# A two-helix minibinder against an anti-sigma factor antagonist

The surface covered by the binder was a mostly helical patch on the anti-sigma factor antagonist from Desulfatirhabdium butyrativorans. It combined hydrophobic side chains with small polar serines and basic lysine and arginine residues. The binder, 72 residues long, lay against it with two helices. None of these designs was made or assayed, so every structure and binding effect described here is a computed prediction.

Target sequence: MRIDTRKSDDLLIITPLDNRIDASIAPDFKGHMLNWIHEGNSRILLDLYHVEFIDSSGLSVLVSTLKALAGRGELMLCSICETVMNLFRLTRMDRIFKIYPSVEEALKVIKENHQKE

Starting binder: SSEEEFLDKLVEVFDEFGEELSRAIENGEGGPDELERLEERHAEKLLKVWEAYLEGEEEEEEEEEEEEEEEN

The predicted pose of the binder on its target:
């Protein structure tokens, strides 16, 4: 599984480069997410710009990540295409995740909440 | 906690569906009837997980102190 990462302040921005997050890569994806959390990253923005398809295995990874951060951090999602967003609506995942239209919108909200100097 | 249990159950439902779908495809793929039954079964499980969570949320909602206070 190919993934780009970058940091903005205390936010880890994760960008999967694969078009699909399905059963074939879900274990690898979960391993990466949990490892980043163990390294001390408590604020994670997952940029799904390149992702065109997610199956139930992919959803399981997202919920597992949310659970791992519960009480100690937050998981945010952005750039979700219509096909994947329809899956989120059907499974009601749009009700449990913080979802932004784009990285730019997410960063704007995060900057306003985190830093007031 | 009820939230942790809810998330655990969501993970279980999604994992189980992925496994069952893979088996249906491998064993001769689901015809329309088999796939429909699988989807209905998982929709029911997902609904039950959500119902349990929403029930817990309703119990955590504040009692309506304002109405109680004014009318009685």
């Amino acid at each position: 599984m190919r993934i780009d990462t970058r940091k903005s302040d205390d936010l880890l921005i994760i960008t999967p480069l694969d078009n699909r997050i399905d059963a074939s890569i879900a274990p690898d994806f979960k391993g990466h997410m949990l490892n980043w959390i163990h390294e001390g990253n408590s604020r994670i923005l997952l940029d799904l710009y390149h992702v065109e398809f997610i199956d139930s295995s992919g959803l399981s990874v997202l919920v597992s990540t949310l659970k791992a951060l519960a009480g100690r951090g937050e998981l945010m999602l952005c750039s979700i295409c219509e096909t994947v967003m329809n899956l989120f609506r059907l499974t009601r995942m749009d009700r449990i995740f913080k979802i932004y239209p784009s990285v730019e919108e997410a960063l704007k909200v995060i900057k306003e909440n985190h830093q007031k100097e | 906690s009820s939230e942790e249990e809810f998330l655990d159950k969501l993970v279980e439902v999604f994992d189980e569906f992925g496994e069952e779908l893979s088996r249906a495809i491998e064993n001769g793929e689901g015809g329309p009837d088999e796939l429909e039954r699988l989807e209905e079964r998982h929709a029911e499980k997902l609904l039950k997980v959500w119902e349990a969570y929403l029930e817990g949320e309703e119990e955590e909602e504040e009692e309506e102190e304002e109405e109680e206070e004014e009318e009685n």

In the starting model, the binder's first helix placed L7, L10, V11 and F14 on the target's L59, V63, M93 and their neighbors. Binder D8 formed a salt bridge with target K67, and binder D15 a hydrogen bond with target S60. From the second helix, L46 and W50 covered the target between T91 and I96. Each candidate was built on the baseline, the best design up to that point, and compared with it. Replacements always refer to binder positions.

## The rim and the second helix

The first candidate combined E to F at position 3 with E to N at position 71, and predicted binding was greatly enhanced. Neither glutamate had held a steady contact. N71 still had none, but F3 grazed target L66 and I96, while binder E4 gained packing on target A70 and binder L7 on target L66. The aromatic ring may have extended the hydrophobic interface, although the replacements were not tried separately. Both were carried into the new baseline.

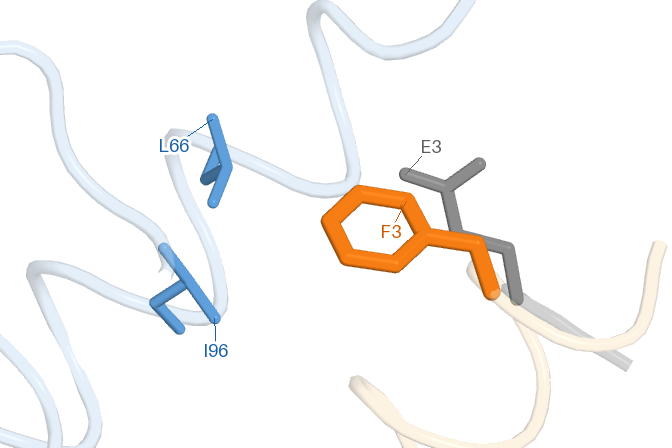
E to F at position 3 beside target L66 and I96, with the old side chain gray, the new one orange and target residues blue. Throughout, dashed lines are the polar contacts of just the one model drawn; only those that persist from model to model count as bonds in the text.

For predicted binding, W to F at position 50 with E to D at position 68 was very harmful. W50 had packed on target R92, M93, R95 and I96 and hydrogen-bonded to the backbone of T91, whereas E68 had no stable contact. The candidate could not be placed reliably on the target, and the lost tryptophan was the likelier cause.

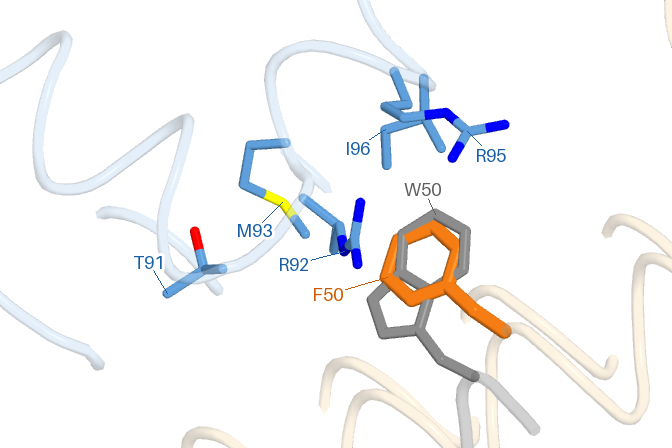
W to F at position 50, with target T91, R92, M93, R95 and I96.

Once A to L at position 43 was introduced, the modelled interaction weakened. The alanine had made no lasting contact. Leucine reached target L90, but binder W50 lost its packing on target M93, suggesting that the new hydrophobic contact came at the expense of a more useful one.

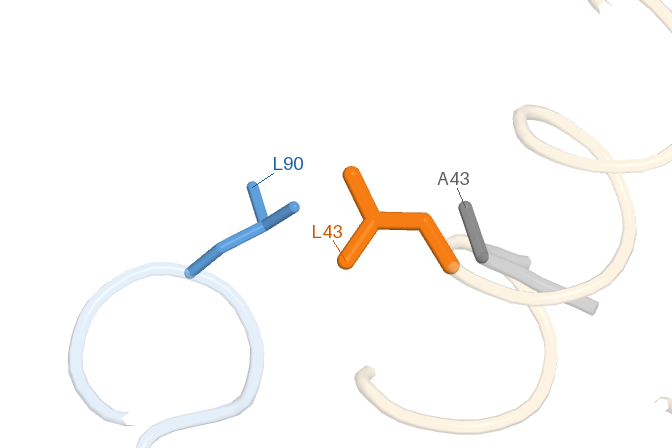
A to L at position 43, next to target L90.

## The hydrophobic face from L59 to I96

Assessment of L to N at position 7 with G to L at position 18 suggested much poorer binding, and no dependable pose emerged. L7 had rested on target V63, L66 and K67, a largely nonpolar setting ill suited to an amide. G18 had made a backbone hydrogen bond to target S56, where a leucine may have been too bulky. Either replacement could have been responsible.

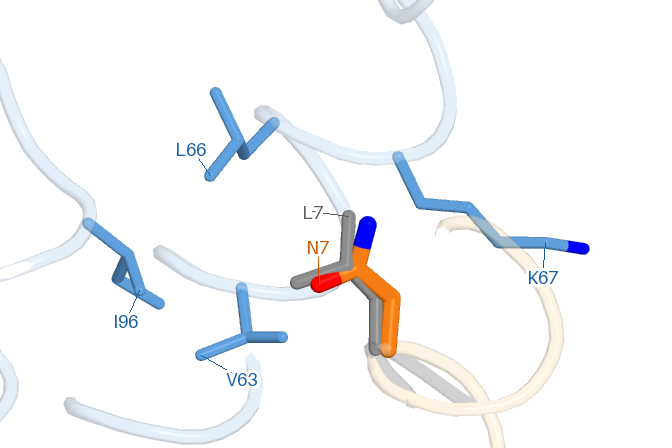
L to N at position 7, overlaid on the earlier pose, with target V63, L66, K67 and I96.

The next candidate paired F to L at position 14 with L to R at position 54, and predicted binding was sharply diminished. F14 had spanned target S56, L59, S60, V63 and M93. Leucine kept the packing on S56, L59 and S60 but lost V63, M93 and the backbone hydrogen bond to S56, and binder W50 also came off M93. Position 54, previously brushing target R92 and R95, now put a positive charge near R92. Both lost packing and repulsion plausibly contributed.

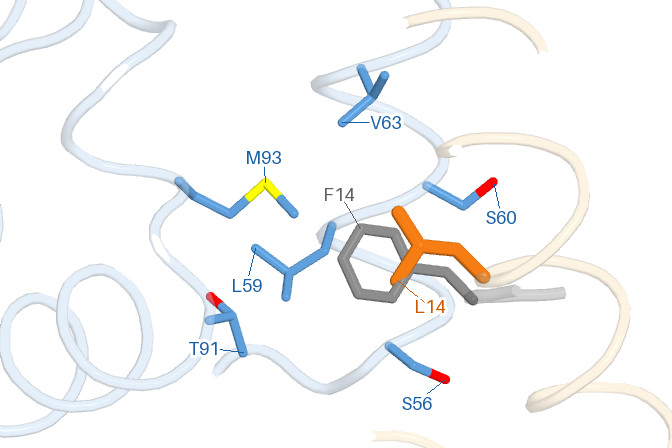
F to L at position 14, with target S56, L59, S60, V63, T91 and M93.

On its own, F to A at position 14 was severely detrimental to predicted binding. The complex no longer had a trustworthy arrangement, presumably because a methyl group could not cover the surface that the ring had filled between target S56 and M93.

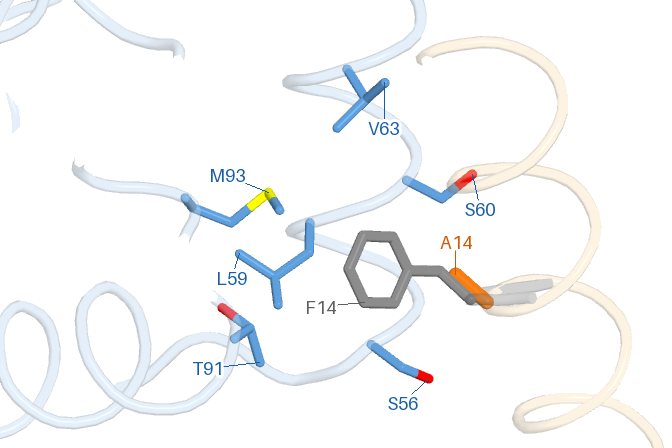
F to A at position 14, superposed on the earlier pose, with target S56, L59, S60, V63, T91 and M93.

With L to D at position 7 and G to Q at position 18, the computed interaction weakened drastically, leaving the binder's placement uncertain. Target K67 lay nearby, but aspartate would have brought a charge against V63 and L66, and glutamine might have crowded S56. The two effects could not be separated.

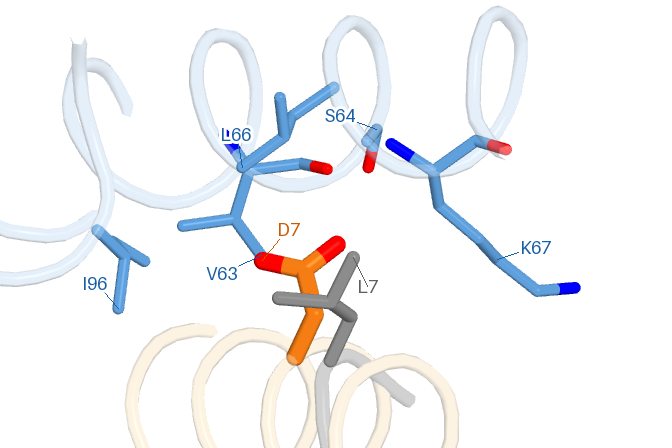
L to D at position 7, laid onto the earlier pose, with target V63, S64, L66, K67 and I96.

Modelling L to F at position 10 with F to V at position 14 pointed to far poorer binding, without a reliable pose. L10 and F14 had both packed on target V63 and M93. Moving the aromatic ring one helical turn apparently did not make up for a short, branched residue at position 14.

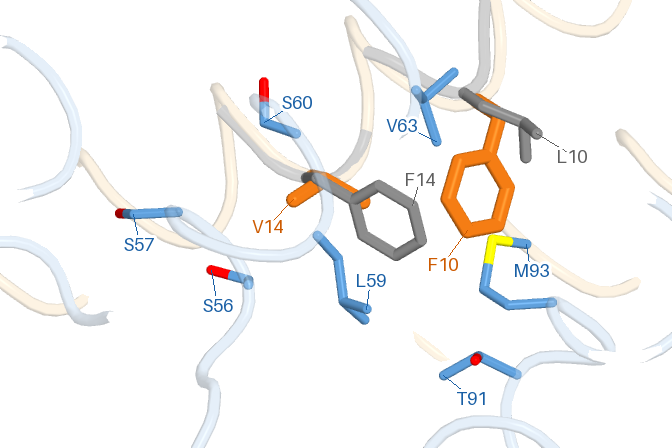
F to V at position 14 and L to F at position 10, overlaid on the earlier pose near target L59, V63 and M93.

W to F at position 50 was then examined alone, and predicted binding fell steeply. No convincing complex was found, so this replacement was enough to do the damage without any change at position 68. Phenylalanine offered less surface for target R92, M93, R95 and I96, and lacked the indole NH that probably bonded to the T91 backbone.

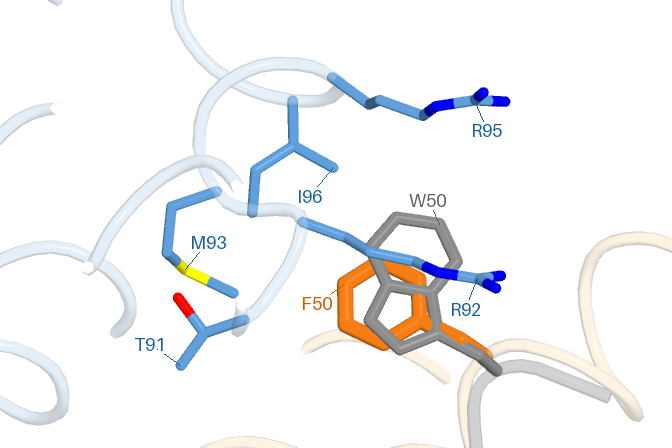
W to F at position 50, shown against target T91, R92, M93, R95 and I96.

For expected binding, F to L at position 6 with L to W at position 7 was highly unfavorable, and the pose was unresolved. F6 had only skimmed target I96. Tryptophan may have been too large for the place L7 occupied on target V63, L66 and K67, though position 6 could also have mattered.

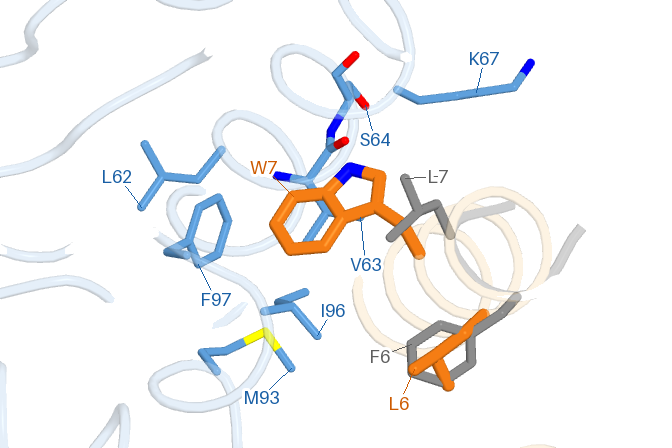
L to W at position 7 and F to L at position 6, superposed on the earlier pose near target V63, K67, M93 and I96.

When F to L at position 14 was introduced with E to K at position 57, the modelled interaction became much weaker. Position 57 had no steady contact before or after. This time L14 retained the backbone hydrogen bond to target S56, yet it again missed V63 and M93, and binder W50 again lost M93. The recurring pattern suggested that leucine's shorter reach was the main problem.

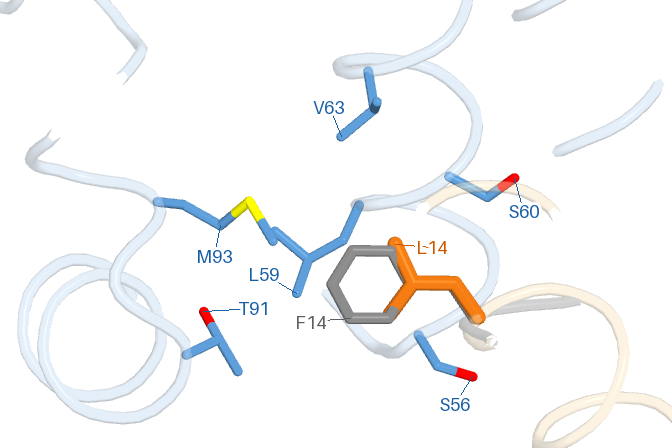
F to L at position 14, shown against target S56, L59, S60, V63, T91 and M93.

Evaluation of W to Y at position 50 indicated far poorer binding, with no well-defined placement. Tyrosine could donate a hydrogen bond, but from a different point on a smaller ring system. Like phenylalanine, it seemed unable to reproduce tryptophan's fit between target T91 and I96.

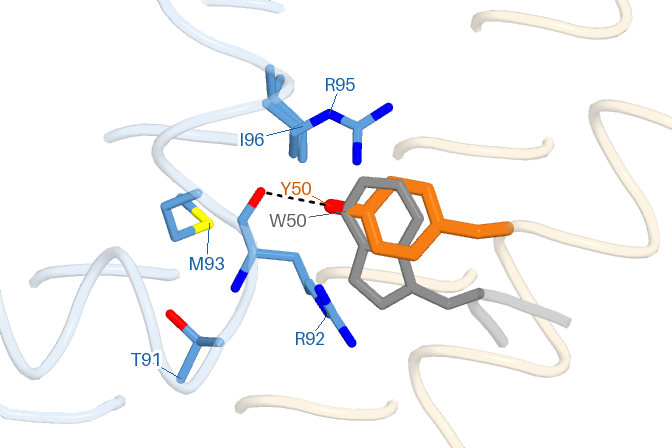
W to Y at position 50, with target T91, R92, M93, R95 and I96.

## The serines S56 and S60

D to Y at position 15 was examined next, and it reduced predicted binding. The aspartate's hydrogen bond to target S60 gave way to a glancing contact. Binder V11 gained a backbone hydrogen bond to S60, but binder E4 lost its packing on target A70. A short polar side chain appeared to suit this serine better than a bulky ring.

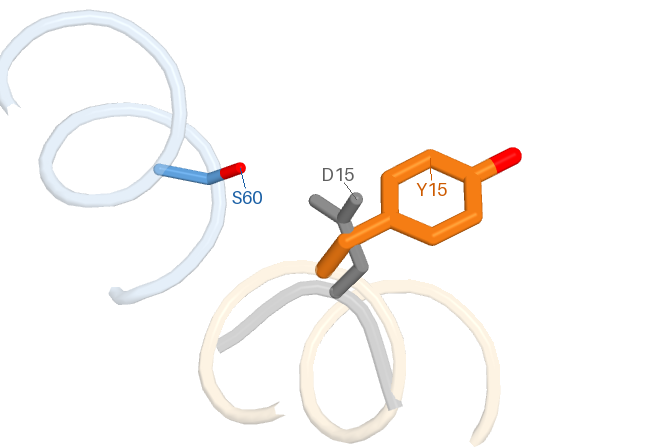
D to Y at position 15, beside target S60.

In the prediction, D to E at position 15 with G to T at position 18 was very damaging to binding. Glutamate kept the charge but lost the hydrogen bond, only brushing target K30 and S60. Threonine lightly touched target S56 and S57, and the backbone hydrogen bonds from binder positions 14 and 18 to S56 disappeared. The larger side chains may together have disturbed the helix's close approach.

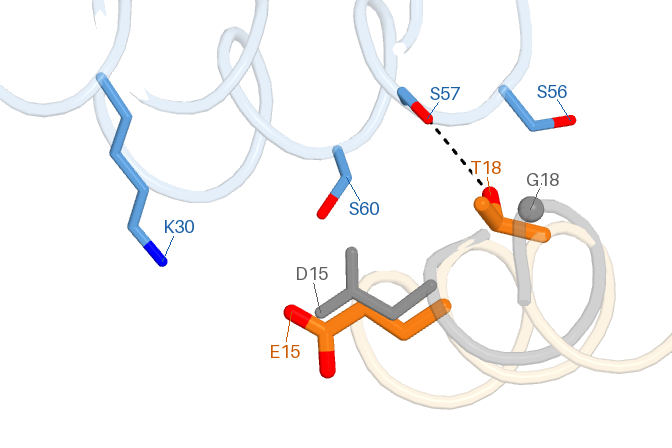
G to T at position 18 and D to E at position 15, with target K30, S56, S57 and S60.

Once F to H at position 17 was introduced, the predicted interaction strengthened. Phenylalanine had simply packed on target S56. Histidine preserved that packing and added a hydrogen bond, while binder F14 lost its backbone bond to the same serine. A polar ring was probably the better partner for a hydroxyl, and this candidate became the baseline.

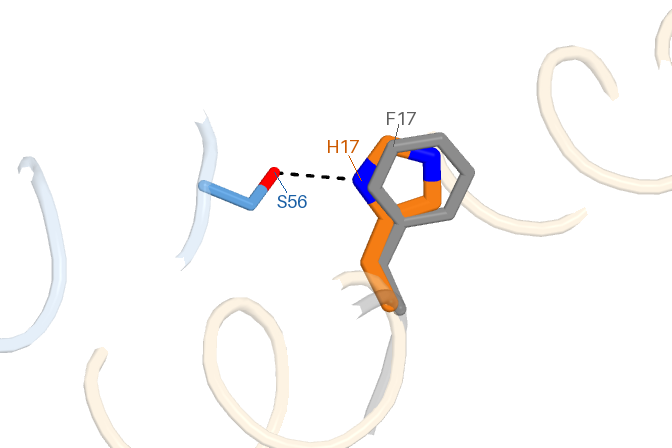
F to H at position 17, beside target S56.

## The acidic stretch of the second helix

Modelling E to V at position 55 suggested essentially unchanged binding. Neither side chain engaged the target consistently, and the baseline kept its glutamate.

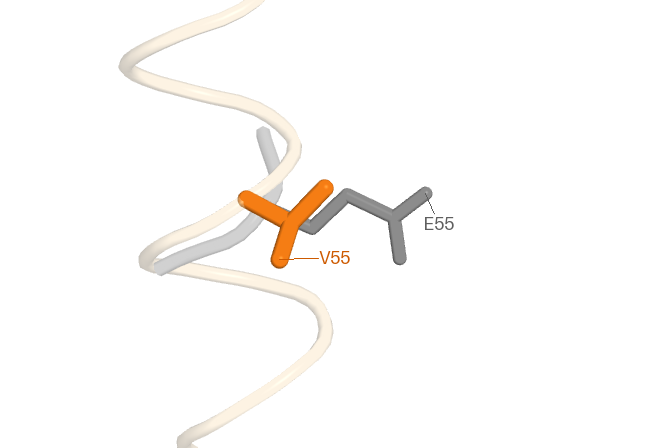
E to V at position 55, with no target residue close enough to draw.

E to S at position 69 was also examined, and predicted binding was about the same. This position likewise made no stable contact in either form, and the replacement was not kept.

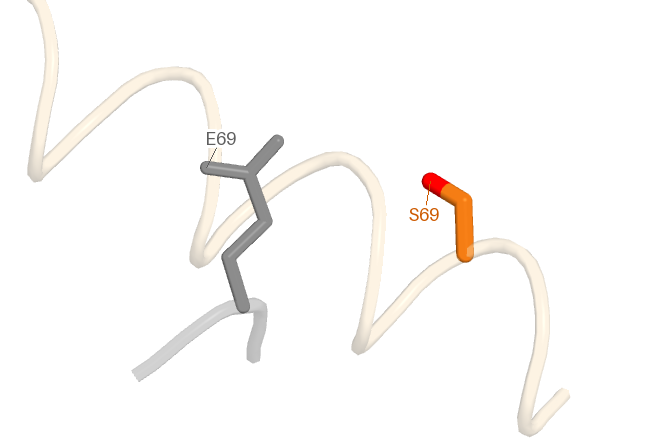
E to S at position 69, with the earlier binder laid onto the new pose and no target residue close enough to draw.

## What the target surface favors

The best design carried E to F at position 3, F to H at position 17 and E to N at position 71. It was predicted to bind far better than the starting design, with a confidently modelled interface.

Final binder: SSFEEFLDKLVEVFDEHGEELSRAIENGEGGPDELERLEERHAEKLLKVWEAYLEGEEEEEEEEEEEEEENN

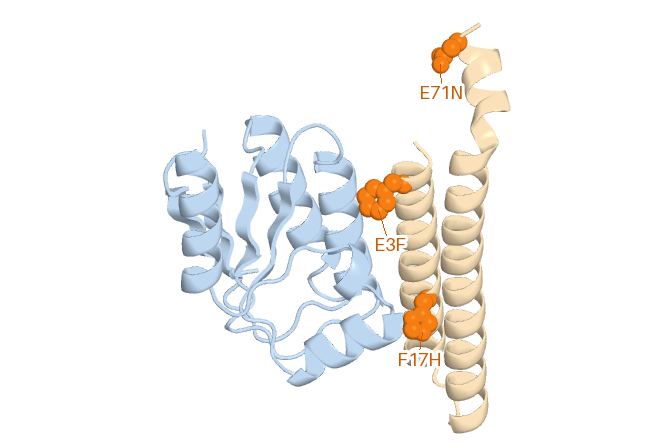
The final complex, with the target pale blue, the binder pale orange and side chains that differ from the start as orange spheres.

The predictions favored two aromatic anchors on the binder: phenylalanine at position 14, reaching from target S56 to V63 and M93, and tryptophan at position 50, covering target R92, M93 and I96 while bonding to the T91 backbone. Every smaller residue tried at either position fared much worse. Around them, the models supported aliphatic side chains at positions 7, 10 and 11 over target V63, although positions 7 and 10 were only changed in pairs and position 11 was never varied. Phenylalanine at position 3 was a plausible addition at the rim.

At the polar edge, the predictions preferred histidine at position 17 for target S56 and aspartate at position 15 for target S60. The salt bridge from binder D8 to target K67 persisted but was untested. Leucine at position 43 was disfavored, and the paired replacements cautioned against polar or oversized residues at position 7, anything larger than glycine at position 18, and positive charge near target R92. The replacements at positions 55 and 69, away from the interface, made little predicted difference.